Q: The target is a Rieske (2Fe-2S) domain-containing protein from Cyanobacteriota: MRRRTFLSWAGFGWMMSRIPAALTAFLAACTGQQRSATGLETVGTIADLDAKGILQTESPAPILVIRNPTDPKTLIAVNSTCTHQGCLVAWNAERKSFVCPCHGAAYAADGSVQKEPATKALTTYPVQVDGQNVQVKLG

The starting binder is a nanobody, numbered sequentially along its chain: QVQLVESGGGLVQAGGSLRLSCAASGITFSEYYMAWYRQDPGKQRALVARIGRSGGTYYDDSVKGRFTISRDNAKNTVHLQMNSLKPEDTAVYYCNALLGIDAEAYWGQGTQVTVSS

The two are predicted to dock like this:
Amino acid sequence: MRRRTFLSWAGFGWMMSRIPAALTAFLAACTGQQRSATGLETVGTIADLDAKGILQTESPAPILVIRNPTDPKTLIAVNSTCTHQGCLVAWNAERKSFVCPCHGAAYAADGSVQKEPATKALTTYPVQVDGQNVQVKLG
Amino acid sequence: QVQLVESGGGLVQAGGSLRLSCAASGITFSEYYMAWYRQDPGKQRALVARIGRSGGTYYDDSVKGRFTISRDNAKNTVHLQMNSLKPEDTAVYYCNALLGIDAEAYWGQGTQVTVSS
């Protein structure tokens, strides 16, 4: 095989110089997550919500999104932190309630308390749909 | 049948370290939120740390900077690295798995951590 010395030098040198710059930009893009200036966070898609029955996020806050069981065109977003002692609640579609697995607290779809030991409602958030994306306003 | 089995608890002196492990079976592990809770004597369980499906973490303020939660989806395990342990960290530690829909949360049997002064 005949090596093309000029092309190898220019190609390799240029590629090496570009690769470090591209890797730096790519790593910054992968590791540097910019916070939304509007406080909107995308938590998933409508397709995922309909396939799974919920959207669930971990950061910057623990959020559950459901379709309102009495008005499915409306979405509901709650902080999924149980107000009793900080366990995460799960949505039970048959009971139409968020249920805390630790001590049996329960909340209506609007986050209001249904069952002790909770005495305070779940925090709710404004939710909107932008194209296929479900977005929640934090903060 | 779902099983969560904790290990790695024990007695350690203050300032020491322990690594808790939780092995899960009977679930599609990568779909679950995993967490560690602890129960002090005479109290209800409280969240220590949680890790989501995509690796997002949350820590109680009392353990931030000292504890690290991690998961290994290939081995169906979640871990809690506990550094700079204090006597106040003495508790039974429970592994928890949560799917967020229709499923009850699953709990391990607990592992005792005792930190002596």

Every structure and outcome here is a model's prediction, untested by experiment.

The first step is E31T/Y33R/G52L/G100T. In CDR1, E31 has no stable contact and Y33 rests on target Q56 and E58. In CDR2, G52 grazes target E58, and in CDR3, G100 pairs its backbone with target W91. Is predicted binding tighter or looser?

A: Looser is the prediction, so the starting design remains the current lead. No reliable pose emerges, and the blame can't be assigned to any one mutation.

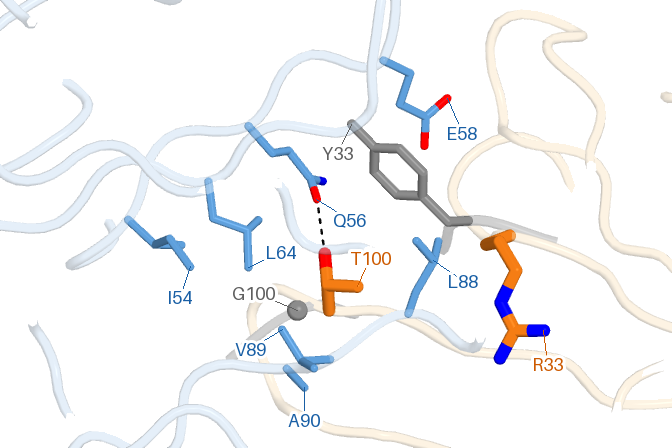
G100T and Y33R near target Q56, E58 and A90, with old side chains gray, new ones orange and target residues blue. These views use one predicted model apiece and draw its polar contacts as dashes; the text counts only contacts that most of the models share.

Q: Next is R50K/R53N/G100N/D102Y. In CDR2, R50 lies against target P62 and L88, and R53's backbone hydrogen-bonds to target E58. G100 and D102 both pair with target W91's backbone. Is this variant expected to bind less well than the current lead?

A: Yes, weaker binding is predicted. Again the placement is uncertain. Altering both CDR2 and CDR3 may disturb several anchors at once.

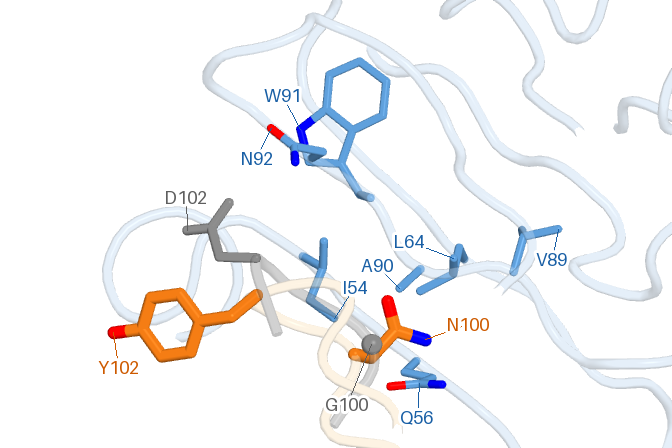
G100N and D102Y, overlaid on the earlier design's pose, near target A90, W91 and N92.

Q: L99 in CDR3 only brushes target I54 and Q56. What's the predicted binding outcome of L99R?

A: No meaningful shift is predicted, and it isn't kept. The arginine just grazes target A90, while binder S54 loses its side-chain hydrogen bond to target E58. This side chain probably contributes little to the interface.

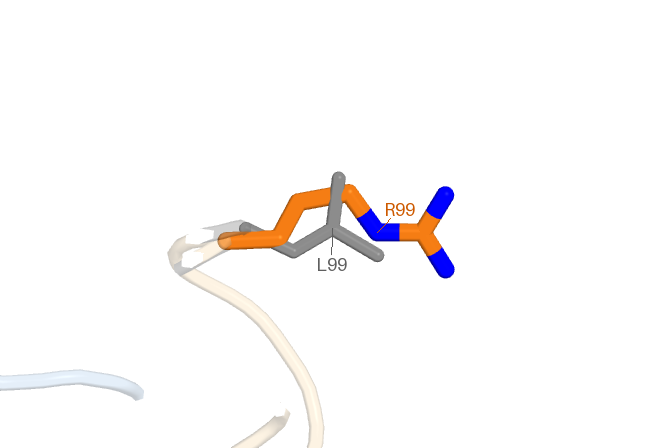
L99R, with no target residue near enough to draw.

Q: S54 in CDR2 hydrogen-bonds to target E58 through both backbone and side chain. With S54N, would predicted binding get stronger?

A: No, predicted binding stays about the same, so serine remains. Asparagine keeps only the backbone bond, suggesting that the hydroxyl's bond is dispensable.

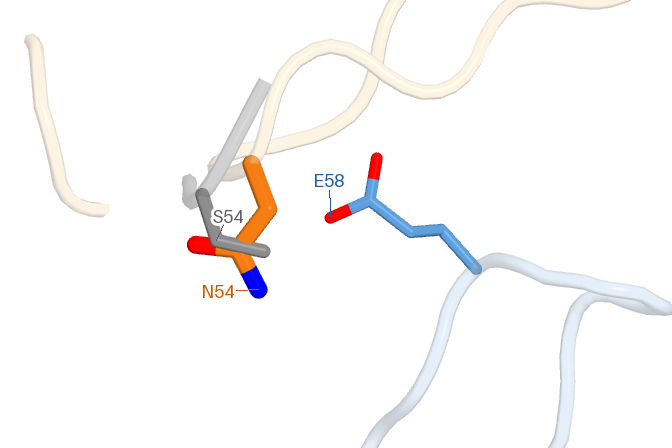
S54N beside target E58.

Q: Now G52S/L98F/G100Y/I101V. G52 skims target E58. In CDR3, L98 sits on target L88, G100 pairs with target W91, and I101 leans on target G53 and I54. Does the set cost us any predicted binding?

A: Yes, a loss is predicted, with no dependable pose. Aromatic rings at 98 and 100 might crowd CDR3, though their effects can't be separated from the rest.

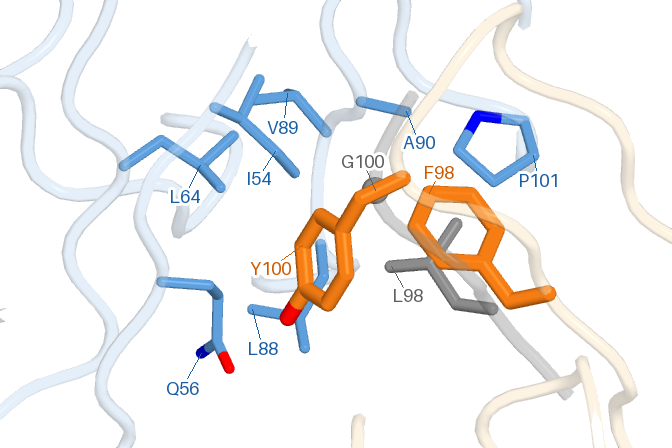
G100Y and L98F near target L64, L88 and A90.

Q: Is modelled binding tighter or looser after I101W alone, which replaces the isoleucine against target G53 and I54?

A: Looser, by prediction, and the nanobody finds no convincing placement. Tryptophan is probably too bulky for a position between residues whose backbones pair with the target.

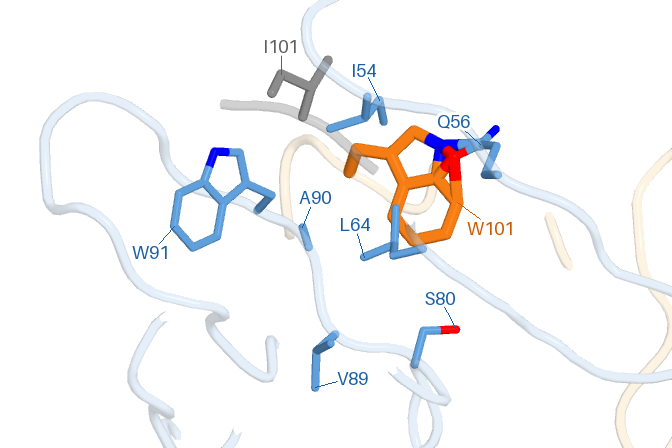
I101W near target I54, Q56 and W91.

Q: D102 makes a backbone hydrogen bond with target W91. Is the D102F variant expected to bind less well?

A: Yes, weaker binding is predicted, and the pose is unresolved. A large ring may interfere with the backbone pairing, which would also fit the earlier set containing D102Y.

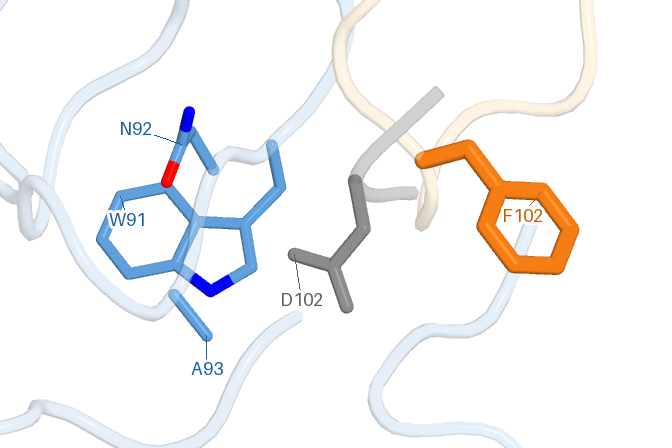
D102F near target W91, N92 and A93.

Q: G100 has no side chain and holds target W91 through its backbone. What's the outcome of G100Q?

A: A large predicted improvement, making this the current lead. Glutamine keeps the backbone pairing, packs against target L64 and A90, and hydrogen-bonds to target Q56, S80 and the backbone of V89. Binder R53 also gains a hydrogen bond to target Q56, although binder Y33 loses touch with that residue and binder Q44 loses its bond to target H84.

Glutamine seems to fill a vacant pocket, its methylenes covering nonpolar surface while its amide reaches polar partners. Threonine, asparagine and tyrosine may lack that fit, but they appear only alongside other mutations.

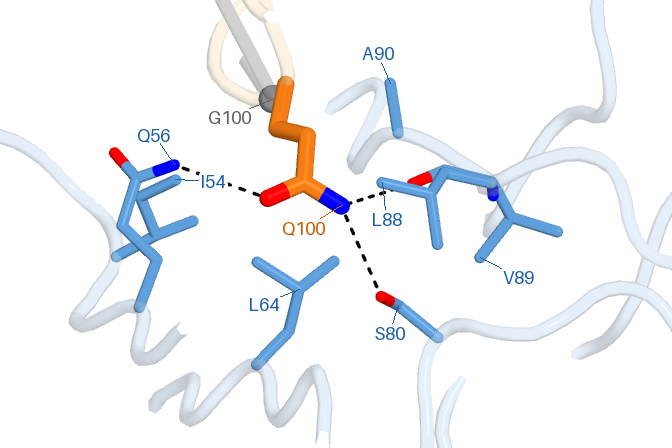
G100Q among target Q56, L64, S80, V89 and A90.

Q: G56 in CDR2 offers a backbone hydrogen bond to target E58. With G56S, would modelled binding get stronger?

A: Yes, it is predicted to strengthen, and G56S joins the current lead. The bond to target E58 now comes from the side chain. A small hydroxyl donor suits a carboxylate, and replacing glycine may also steady the loop.

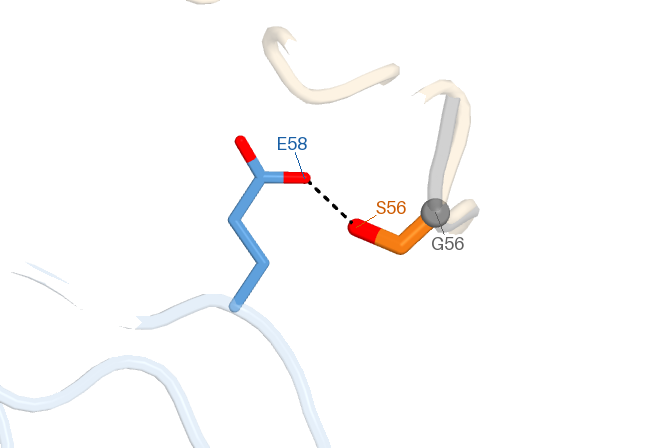
G56S beside target E58.

Q: L98 rests on target L88. Does L98I cost us anything?

A: Yes, predicted binding drops. Isoleucine packs against target P101 instead of L88. The two side chains are equal in size, so isoleucine's branching nearer the backbone is the likely problem.

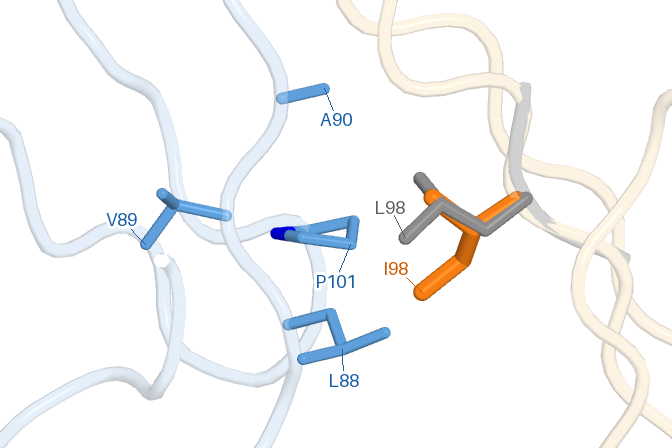
L98I near target L88, A90 and P101.

Q: R50 also lies against target L88. Is computed binding tighter or looser after R50L?

A: Much looser, the prediction says. Leucine still touches target L88, so the contacts don't explain the drop. A hydrophobic side chain alone is apparently not enough here.

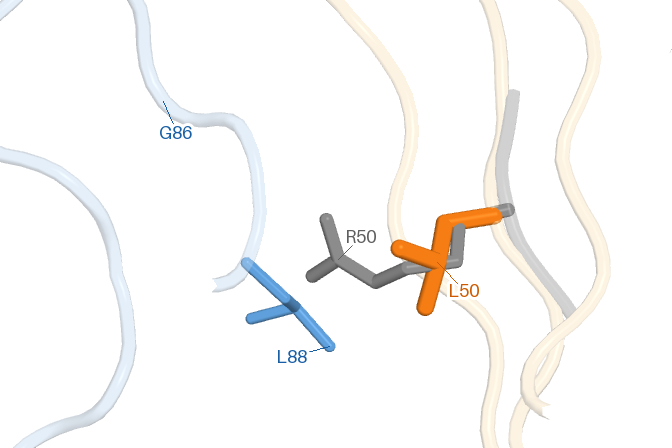
R50L near target G86 and L88.

Q: Next is S54Y/S56R/L98F/A103S. S54 and S56 hydrogen-bond to target E58, and L98 covers target L88. A103, in CDR3, nestles against target A90 and N92 and pairs with target W91's backbone. Is this variant expected to bind less well?

A: Yes, weaker binding is predicted, despite new contacts. Y54 keeps the backbone bond, R56 hydrogen-bonds along target E58, S59 and P60, and F98 spreads over target L88, V89, A90 and P101. But S103 loses the packing and backbone pairing. That loss may outweigh the gains, though no variant isolates it.

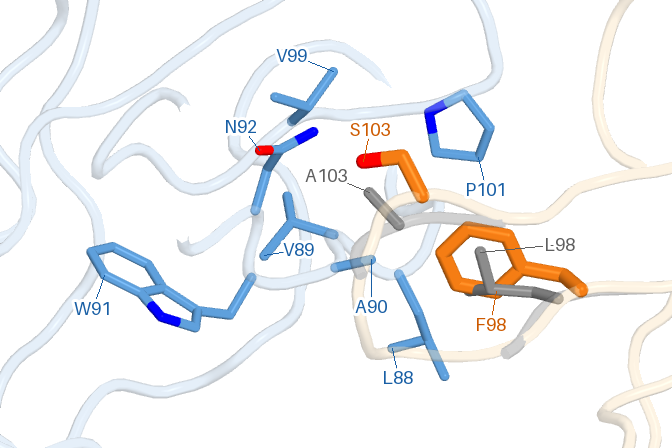
L98F and A103S near target L88, A90, W91 and P101.

Q: What's the outcome of R50S, which shortens the side chain lying on target L88?

A: A predicted reduction. Serine makes no lasting contact, probably because it is too short. Yet it fares less badly than leucine, so touching target L88 can't be the whole story.

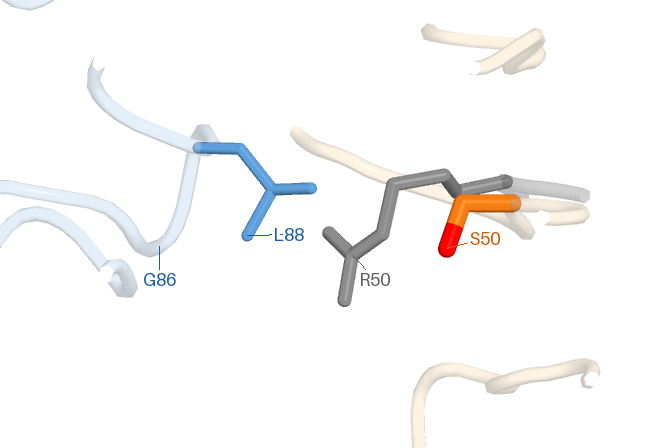
R50S near target G86 and L88.

Q: In the current lead, L99 just grazes target A90. With L99P, would computed binding get stronger?

A: No, it is predicted to weaken. Proline grazes the same residue, but binder Q100 loses its hydrogen bonds to target Q56 and S80, and binder R53 its bond to target Q56. Some new packing by binder Q100 and I101 doesn't compensate. Since arginine is tolerated here, proline's constrained backbone probably shifts the neighboring glutamine.

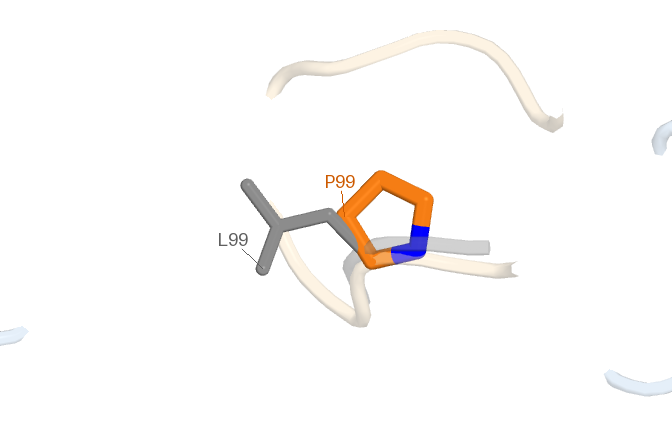
L99P, with no target residue within drawing range.

Q: Now S54L/I101V/A105N. S54 hydrogen-bonds to target E58, I101 touches target I54, and A105 in CDR3 touches target P101. Does this cost us any modelled binding?

A: No, it gains predicted binding, and all three enter the current lead. L54 keeps the backbone bond and packs against target E58, while binder S56 adds packing and a backbone bond there. V101 and N105 keep their predecessors' partners. A closer fit around target E58 is a plausible reason, but the credit belongs to the set.

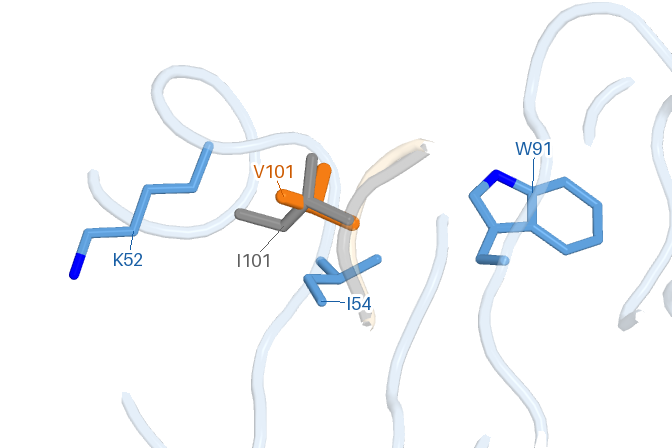
I101V near target K52, I54 and W91.

Q: Y58 in CDR2 has no consistent contact with the target. Is predicted binding tighter or looser after Y58K?

A: Neither, really, in the prediction, so tyrosine stays. Lysine only skims target G86, probably too lightly to matter.

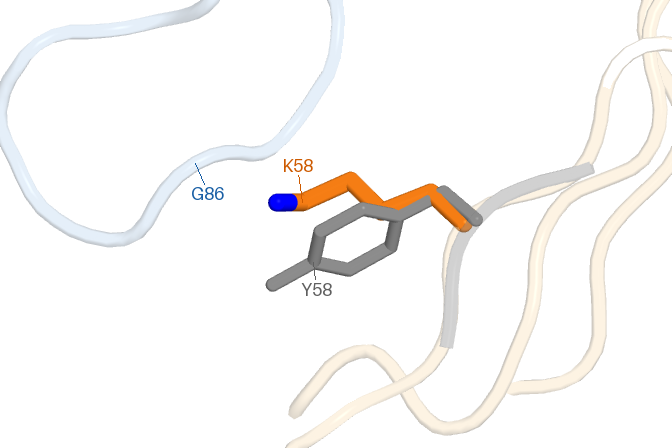
Y58K beside target G86.

Q: Consider R50Y/Y58K/D102N/E104L. R50 here packs on target L88 and hydrogen-bonds to target G86's backbone, and D102 pairs with target W91. Y58 and CDR3's E104 have no stable contacts. Is this variant expected to bind less well?

A: No, better binding is predicted, and this becomes the current lead. Y50 covers target L88, K58 takes over the bond to target G86, and binder L98 gains contact with target A90. N102 only brushes target W91, and L104 has no steady partner. Lysine, neutral by itself, may become useful once arginine vacates G86, but the other mutations could contribute too.

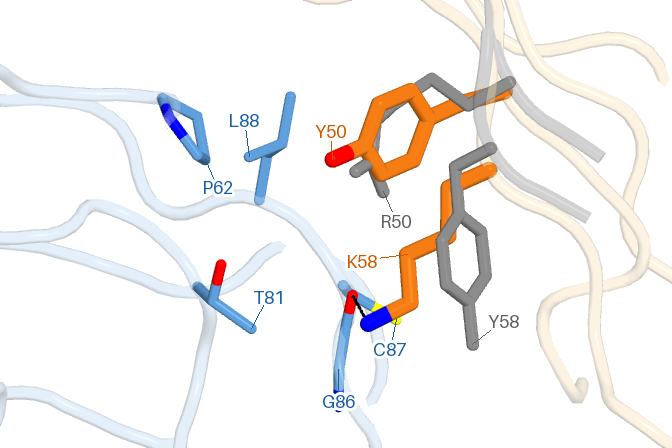
R50Y and Y58K near target G86, C87 and L88.

Q: Then Y50R/L54R/L99N/N105A. Y50 lies on target L88, L54 packs and hydrogen-bonds with target E58, L99 grazes target A90, and N105 touches target P101. What's the computed binding outcome?

A: A predicted reduction, so the current lead stands. R50 regains the bond to target G86 and binder K58 loses it, suggesting they compete for one carbonyl. The other new residues keep the old contacts, but binder L47 slips off target C87 and binder L98 off target A90. No single cause is isolated.

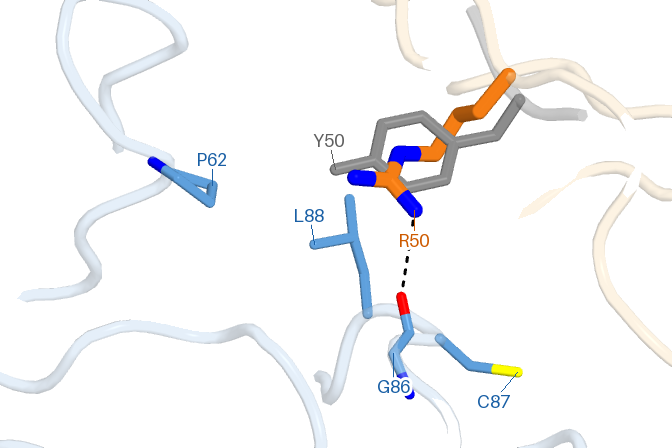
Y50R near target P62, G86 and L88.

Q: Which design comes out best overall?

A: The one carrying R50Y/S54L/G56S/Y58K/G100Q/I101V/D102N/E104L/A105N. It has a confidently modelled interface and is predicted to bind far better than the start.

Its sequence is: QVQLVESGGGLVQAGGSLRLSCAASGITFSEYYMAWYRQDPGKQRALVAYIGRLGSTKYDDSVKGRFTISRDNAKNTVHLQMNSLKPEDTAVYYCNALLQVNALNYWGQGTQVTVSS

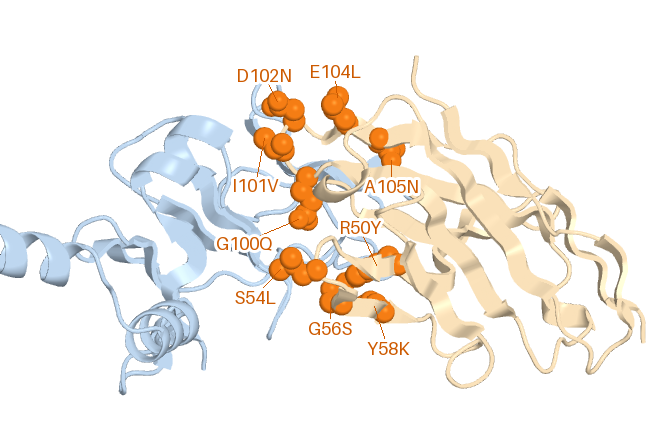
The whole final complex, with the target pale blue, the binder pale orange and side chains that differ from the start as orange spheres.

Q: What does this target want from a binder?

A: The predictions chiefly favor glutamine at binder position 100, reaching target Q56, S80 and V89 while packing on L64 and A90. Its backbone and that of the small A103 pair with target W91. Nearby, they favor leucine at 98, over target L88, and a modest aliphatic residue at 101, against target I54.

In CDR2, they favor surrounding target E58 with backbone hydrogen bonds from 53 and 54 and a serine hydroxyl at 56. Leucine at 54, tyrosine at 50 and lysine at 58 also feature, though their support comes only from combined mutations. Binder Y33 rests on target E58 and L88, while framework Y37, Q44, R45 and L47 cover the target loops bearing C87, C102 and H103.

The predictions disfavor tryptophan at 101, phenylalanine at 102, proline at 99, isoleucine at 98, and leucine or serine at 50. Extra contacts appear worthwhile only if CDR3 keeps its backbone pairing with the target and its glutamine in place.